# Redesigning a minibinder against a Streptomyces DUF6415 protein

The target is a DUF6415 family natural product biosynthesis protein from an unclassified Streptomyces.

Target sequence: MTGVLRASYDLMRVKEAIRCAKLAEPTGQEQRALLLALRGHIRALLPYAEVRRGELDPQAHAWFELGNIIASARTLADSTPLPGREAAYVLLLAGSAEQLLAHVEDDSRVEMPR

Starting binder sequence: NQEAVLEGIEAFKKDFRKQVKFAKKVIKVFLKSIKKEIEENEDASLEELAEEFKEFLRLLGKLLRIPTDQFDLYLEANSDTVQEIIDDL

Predicted starting complex, target first:
């Protein structure tokens, strides 16, 4: 689905940020850059996840589950890690971004919010 | 349909194992930062650091969608595992 995703949001950059956070164990400025990037990615993905949730039956388990994912992601993106805890926070951000990506990527033909 | 049920069970097991592996890594990284602070700061308050760890675990539990009311019980039941992670650091 490369063509459609290029027209909307660059999900490959999100995937790369998740990979780097989970596998490369960044430090210093690379870690700070990745923290900021993942926050931005989460915030960019949230509108798409909200659209997906609105398409679900509000009495279905999936509606509540996606709602929890959205709420947790919003909380995490708005949080600031305590000094010294940035490495663990980058991993949490990566996990949250991965959850959102799974719901957005599954229907890459969904029209982007503007 | 037995095939669909078996496929569902296997998918759940795979997802669960992936979440456990991820949780262990995140906890290890957090505890390593705590250990470093204790080693570098003679005035480190162990009580405050323990509270930081508890708050972090609650945040991790929300990410993994573990029911909050069971999370403290899970930590108590797995205290030896947490101690092993600390000892490995």
């Amino acid at each position: 689905m490369t063509g459609v995703l290029r027209a909307s949001y660059d999900l490959m950059r999100v995937k790369e940020a998740i990979r780097c956070a989970k596998l490369a164990e960044p430090t210093g400025q690379e870690q700070r850059a990745l923290l900021l990037a993942l926050r931005g990615h989460i915030r960019a993905l949230l509108p798409y996840a909200e659209v997906r949730r609105g398409e679900l039956d509000p009495q279905a388990h999936a509606w509540f589950e996606l709602g929890n994912i959205i709420a947790s992601a919003r909380t995490l993106a708005d949080s600031t890690p305590l000094p010294g805890r940035e490495a663990a926070y980058v991993l949490l951000l990566a996990g949250s971004a991965e959850q959102l990506l799974a719901h957005v990527e599954d229907d890459s033909r969904v029209e982007m919010p503007r | 349909n037995q095939e669909a049920v078996l496929e569902g069970i296997e998918a759940f097991k795979k997802d669960f194992r992936k979440q456990v592996k991820f949780a262990k890594k995140v906890i290890k990284v957090f505890l390593k930062s705590i250990k470093k602070e204790i080693e570098e700061n003679e005035d480190a308050s162990l009580e405050e650091l323990a509270e930081e760890f508890k708050e972090f675990l609650r945040l991790l539990g929300k990410l993994l969608r573990i029911p909050t009311d069971q999370f403290d019980l899970y930590l108590e039941a797995n205290s030896d595992t947490v101690q092993e992670i600390i000892d490995d650091l």

All structures and effects on binding are computed rather than measured, so they may be mistaken.

## Trial 1: Lys13 to Arg

Binder Lys13, in the first helix, makes no lasting contact with the target. How does arginine compare with the reference, the best design so far?

Result: Predicted affinity is essentially unchanged, and the starting design remains the reference. Arginine keeps the charge and also stays off the interface.

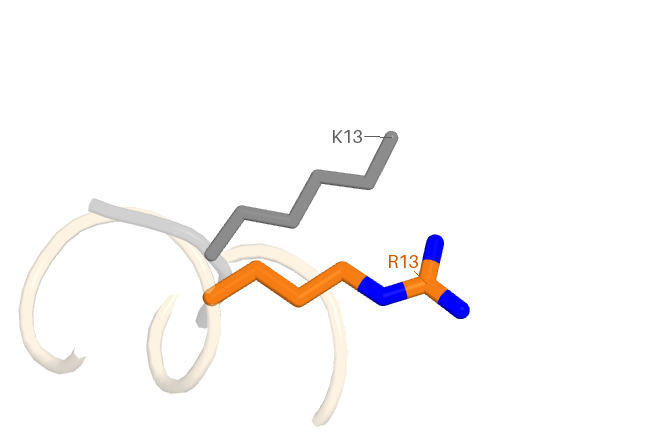
Lys13 to Arg, old side chain gray and new orange, with no target residue (otherwise blue) near enough to draw. Only one of the repeated predictions is pictured each time, with dashes for its possible hydrogen bonds; the text goes by what most predictions agree on, which may be fewer bonds.

## Trial 2: Arg65 to Gly

Arg65, in the binder's second helix, forms a salt bridge with target Glu65. What happens when its side chain is removed?

Result: Predicted affinity increases, and Gly65 enters the reference. The salt bridge disappears, as does binder Ser33's side-chain hydrogen bond to target Arg85. These losses do not explain the gain.

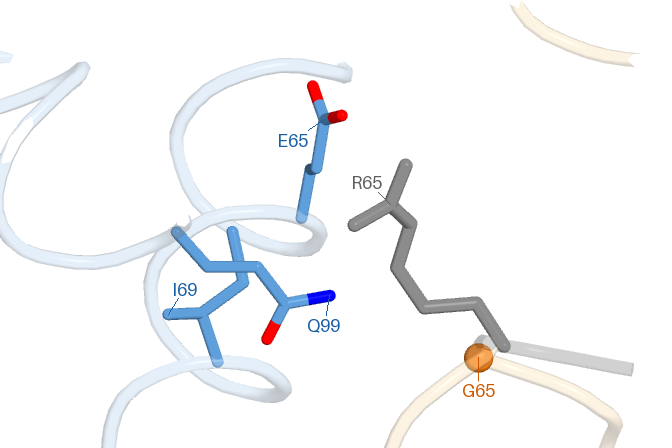
Arg65 to Gly, with target Glu65, Ile69 and Gln99.

## Trial 3: Leu60 to Trp, Lys62 to His, Leu63 to Tyr

Both binder leucines touch target Leu92, with Leu63 also meeting Gly95, Ser96 and Gln99. Binder Lys62 grazes target Ser72. How do rings fare here?

Result: The variant scores far below the reference and is dropped. Trp60 hardly reaches target Leu92, and Tyr63 loses the backbone hydrogen bond to Gln99, although His62 meets Ser72 and Thr75. The larger rings may fit poorly, but no single mutation can be blamed.

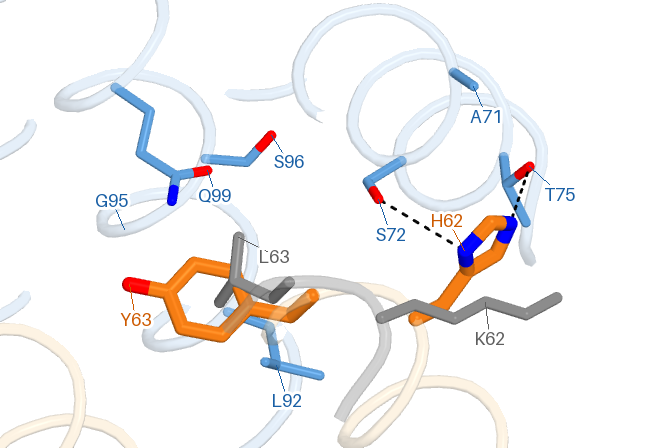
Leu63 to Tyr and Lys62 to His, with target Ser72, Thr75, Leu92, Gly95 and Gln99.

## Trial 4: Pro67 to Ala

Binder Pro67 sits in the second helix without a stable target contact. What does alanine, a better helix former, do?

Result: Predicted affinity decreases sharply, so proline stays. Ala67 only brushes target Asn68, and the binder shifts, gaining contact with target His61 while losing target Lys22. Freeing the backbone may alter how the helix sits, though the size of the penalty is unexplained.

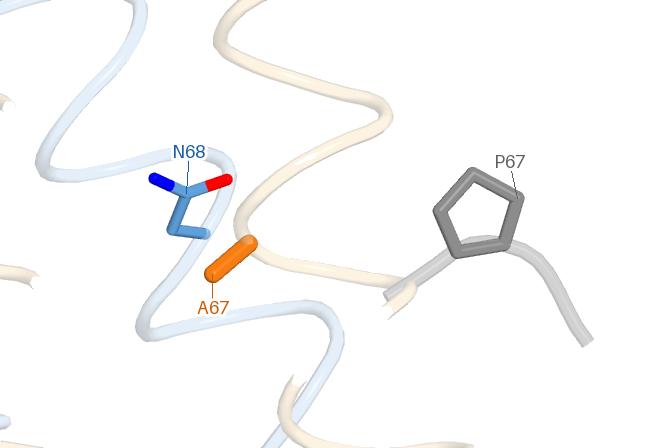
Pro67 to Ala beside target Asn68, with the old binder overlaid on the new pose.

## Trial 5: Val29 to Arg, Glu52 to Asp, Leu63 to Thr

Binder Val29 rests on target Ala87, Ala88 and Leu91, Glu52 pairs with target Arg85, and Leu63 lies along target Leu92, Gly95 and Ser96. What follows from changing all three?

Result: The combination is computed to be strongly unfavorable and is discarded. Arg29 keeps valine's partners, but Asp52 loses the salt bridge, and Thr63 loses target Gly95 and Gln99. Shorter reach and a charge on a nonpolar patch could both contribute.

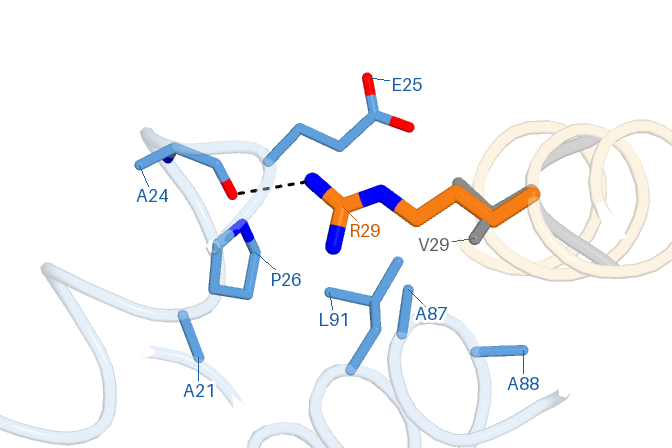
Val29 to Arg, with target Glu25, Ala87, Ala88 and Leu91.

## Trial 6: Phe22 to Lys

Binder Phe22, in the first helix, lies against target Lys22, Leu91 and Gly95. What does a flexible, charged side chain do in its place?

Result: Predicted affinity decreases greatly, and phenylalanine is retained. The new lysine finds no lasting partner. Losing the ring's nonpolar packing is the likely cost.

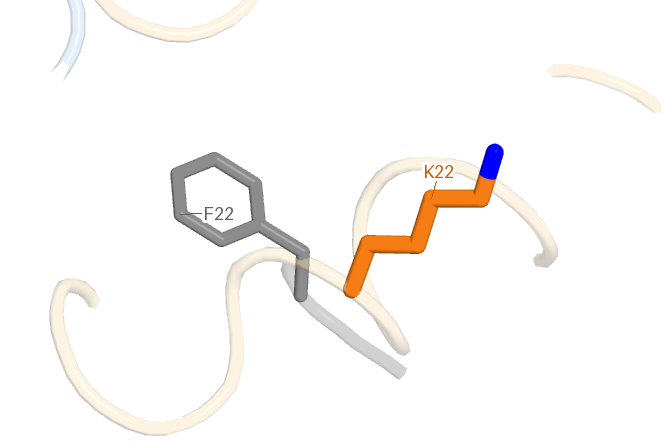
Phe22 to Lys, old binder overlaid on the new pose, with no target residue within drawing range.

## Trial 7: Gly61 to Ala

Binder Gly61, in the second helix, does not engage the target. Does adding a methyl group matter?

Result: The variant scores level with the reference and is not kept. Alanine likewise makes no lasting contact.

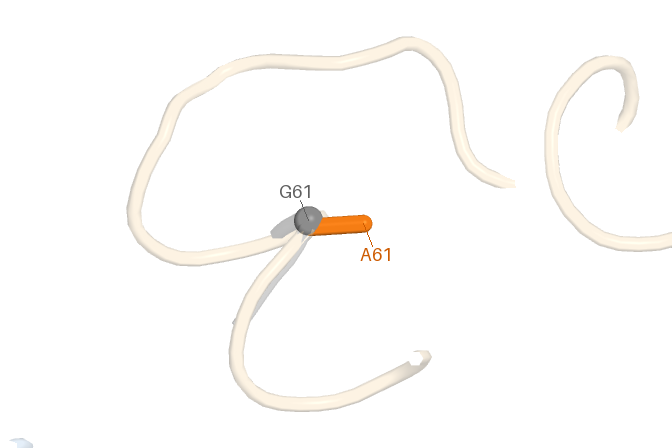
Gly61 to Ala, with no target residue near enough to show.

## Trial 8: Lys18 to Gly, Val29 to Tyr, Phe30 to Trp

In the binder's first helix, Lys18 has no regular partner, Val29 touches target Ala87, Ala88 and Leu91, and Phe30 touches target Arg85 and Ala88. How do a glycine and two bulkier residues compare?

Result: They score far below the reference, which stands. Tyr29 hydrogen bonds to target Glu25, but binder Ile34 loses target Arg85 and binder Phe56 loses target Ala88. Extra bulk may disturb neighboring packing, or glycine may loosen the helix.

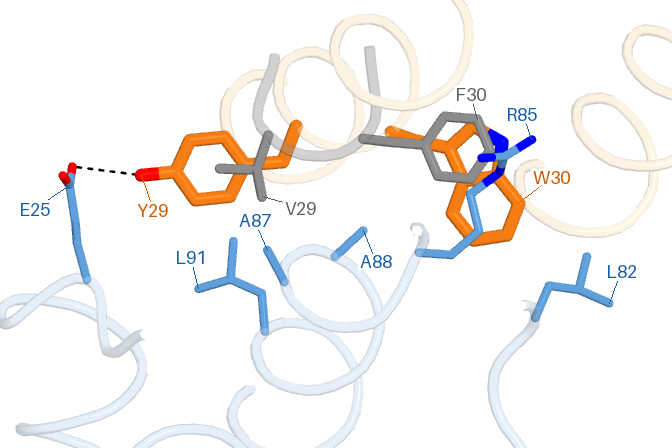
Val29 to Tyr and Phe30 to Trp, with target Glu25, Arg85, Ala88 and Leu91.

## Trial 9: Gln19 to Leu, Gly65 to Arg, Pro67 to Ala

None of these binder residues holds a target contact in the reference. What happens when Ala67 is tried alongside Leu19 and the original Arg65?

Result: Predicted affinity increases, and this becomes the reference. The binder shifts, Ala67's backbone hydrogen bonds to target Asn68, and binder Ala11 and Phe12 reach the target's His61 and Phe64 patch. Neither Leu19 nor Arg65 holds a contact. Since Ala67 alone is strongly unfavorable, context evidently matters, perhaps because replacing both glycine and proline steadies the helix. Leu19's share is unknown.

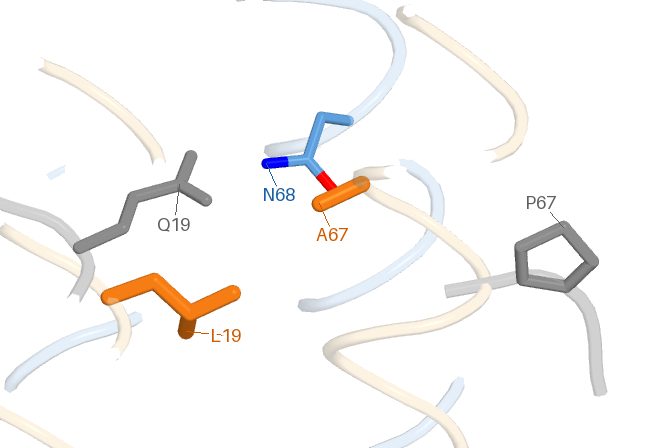
Pro67 to Ala and Gln19 to Leu, with target Asn68 and the old binder overlaid on the new pose.

## Trial 10: Arg17 to Lys, Ile66 to Phe, Glu76 to Asp

Binder Ile66 now touches target Asn68 and Ala71, while binder Arg17 and Glu76 lie off the interface. What do a ring and two charge-preserving swaps bring?

Result: The set is computed to be neutral and is not adopted. Phe66 keeps target Ala71 and trades Asn68 for Ser72 and Thr75, plausibly an even exchange.

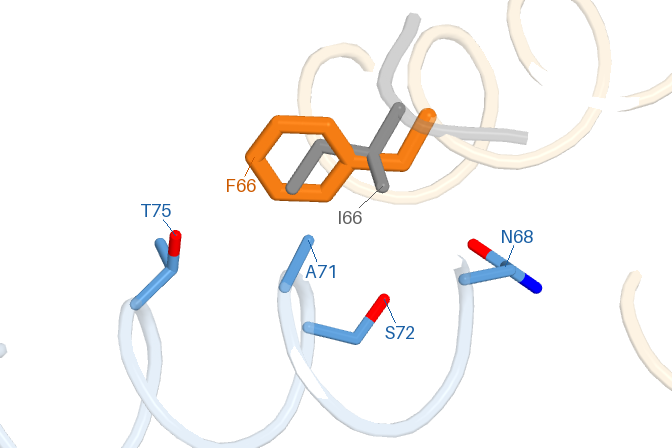
Ile66 to Phe, with target Asn68, Ala71, Ser72 and Thr75.

## Trial 11: Phe22 to Tyr

In the shifted pose, binder Phe22 touches target Leu92. What does an added hydroxyl do?

Result: Predicted affinity holds steady, so Phe22 stays. Tyr22 rests on target Leu91 and Gly95 and hydrogen bonds to their backbones. Those bonds may only repay the cost of taking the hydroxyl out of water.

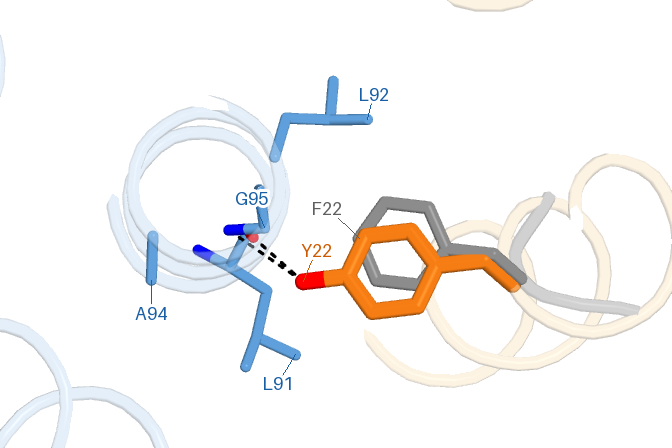
Phe22 to Tyr, with target Leu91, Leu92, Ala94 and Gly95.

## Trial 12: Glu37 to Lys

Binder Glu37, in the first helix, forms a salt bridge with target Arg85. How does reversing its charge play out?

Result: The variant scores about the same, leaving the reference in place. Lys37 only skims the arginine, while binder Ser33 gains a hydrogen bond to it, which may compensate.

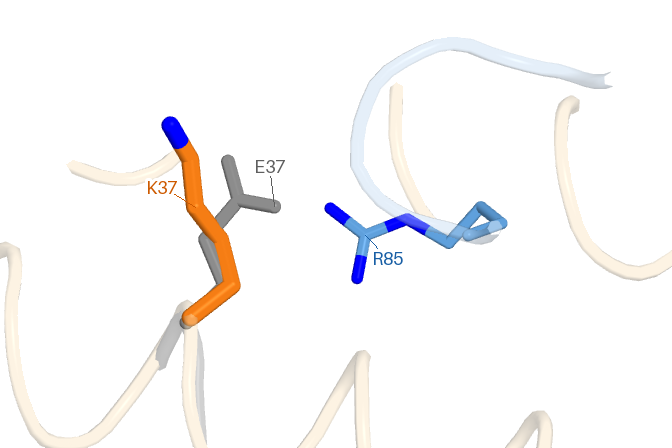
Glu37 to Lys, with target Arg85.

## Trial 13: Ile34 to Val, Lys62 to Gln, Tyr74 to Thr

Binder Ile34 touches target Arg85, Lys62 touches target Thr75, and Tyr74 covers target Ala60, His61 and Phe64. What comes of shortening all three?

Result: Predicted affinity decreases steeply, and none is kept. Val34 and Gln62 scarcely reach the target, Thr74 loses hold of it, and the binder shifts, pulling its Ala11 and Phe12 off target His61. Tyr74 may anchor this end, though its effect is not isolated.

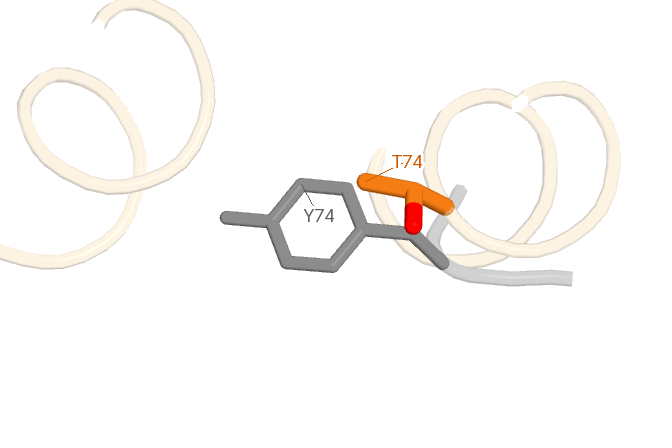
Tyr74 to Thr, old binder overlaid on the new pose, with no target residue close enough to appear.

## Trial 14: Glu55 to Val

Binder Glu55, in the second helix, leans on target Leu82. Does a nonpolar replacement make a difference?

Result: The mutation is computed to be neutral, and Glu55 remains. Valine touches the same leucine, suggesting that glutamate's carbon stem already serves.

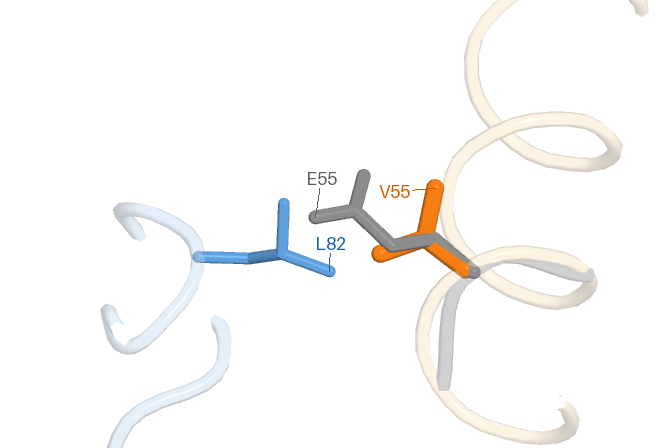
Glu55 to Val, with target Leu82.

## Trial 15: Ala77 to Gly

Binder Ala77 touches target Phe64, and its backbone hydrogen bonds to target Gln59. What happens without the methyl group?

Result: Predicted affinity is about the same, so the reference stands. Gly77 keeps the hydrogen bond, which needs no side chain. It loses target Phe64, but binder Phe71 reaches that ring, possibly offsetting the loss.

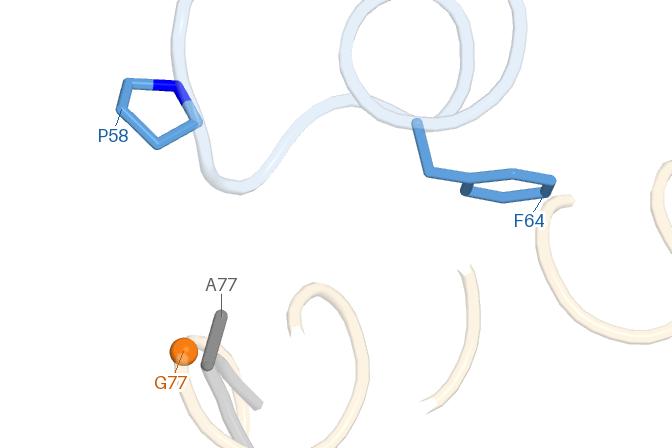
Ala77 to Gly, with target Pro58 and Phe64.

## Trial 16: Phe56 to Arg

Binder Phe56, in the second helix, sits against target Ala88, Tyr89 and Leu92. How does arginine fare there?

Result: It scores below the reference and is set aside. Arg56 hydrogen bonds to the backbone of target Arg85 but gives up the ring's packing. That polar bond probably cannot replace burial of a hydrophobic surface.

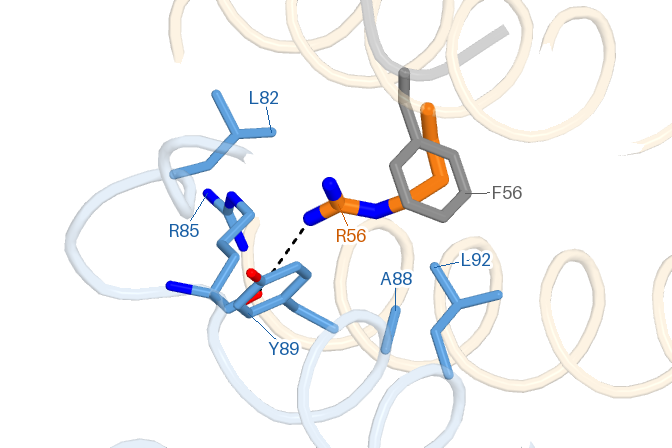
Phe56 to Arg, with target Arg85, Ala88, Tyr89 and Leu92.

## Trial 17: Ala77 to Phe

Binder Ala77 meets target Gln59 and Phe64. What does a large ring do at this position?

Result: The variant scores on a par with the reference, and alanine stays. Phe77 keeps both contacts and adds target Pro58 and Trp63. The contacts do not explain why this extra packing earns nothing.

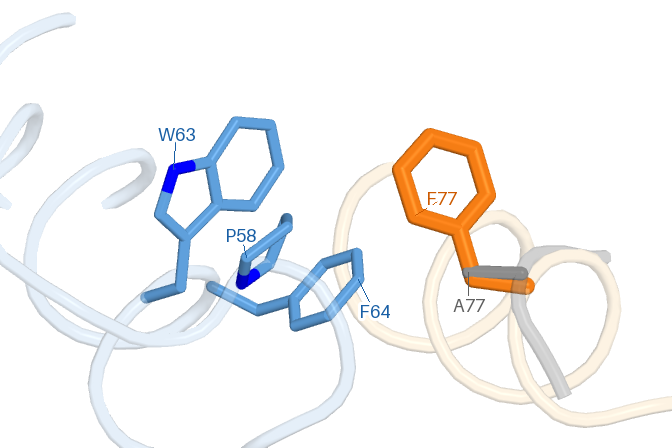
Ala77 to Phe, with target Pro58, Trp63 and Phe64.

## Trial 18: Ala11 to Asn

Binder Ala11, in the first helix, touches target His61. Does a polar amide change anything?

Result: Predicted affinity is effectively unchanged, and the mutation is left out. Asn11 touches the same histidine without a hydrogen bond, so it probably just fills alanine's role.

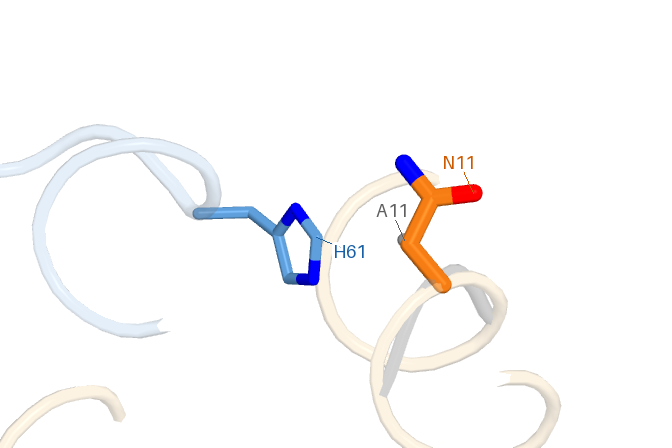
Ala11 to Asn, with target His61.

## The resulting design

The best design comes from trial 9 and scores far above the start. Because Arg65 is restored, it differs only by Gln19 to Leu and Pro67 to Ala.

Final binder sequence: NQEAVLEGIEAFKKDFRKLVKFAKKVIKVFLKSIKKEIEENEDASLEELAEEFKEFLRLLGKLLRIATDQFDLYLEANSDTVQEIIDDL

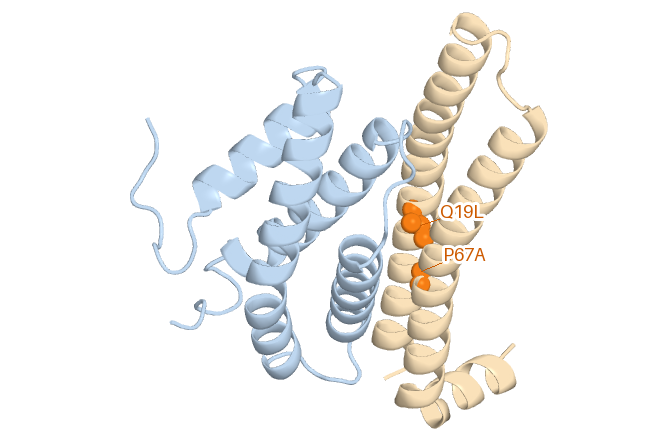
The final complex, target pale blue and binder pale orange, with the changed side chains Leu19 and Ala67 as orange spheres.

## What this target wants from a binder

The predictions favor nonpolar packing on target Ala87, Ala88, Tyr89, Leu91 and Leu92, supplied by binder Phe22, Val26, Val29, Phe30, Phe56 and Leu60. The clearest evidence is for rings at binder positions 22 and 56, where positively charged replacements are unfavorable. Tyrosine also serves at 22.

They also favor a pose that reaches target His61 and Phe64 through binder Phe12 and Tyr74, with Ala67's backbone bonded to target Asn68. Ala67 is favorable alongside Leu19 and Arg65, but strongly unfavorable with Gln19 and Gly65. Binder Glu37 and Glu52 pair with target Arg85, although the Glu37 bridge appears dispensable. Binder positions 11, 55, 66 and 77 tolerate the replacements tried without gain.

Less certainly, since these mutations come in groups, the predictions favor keeping binder Glu52, Leu63 and Tyr74 at full length and avoiding bulky replacements at 29, 30, 60 and 63.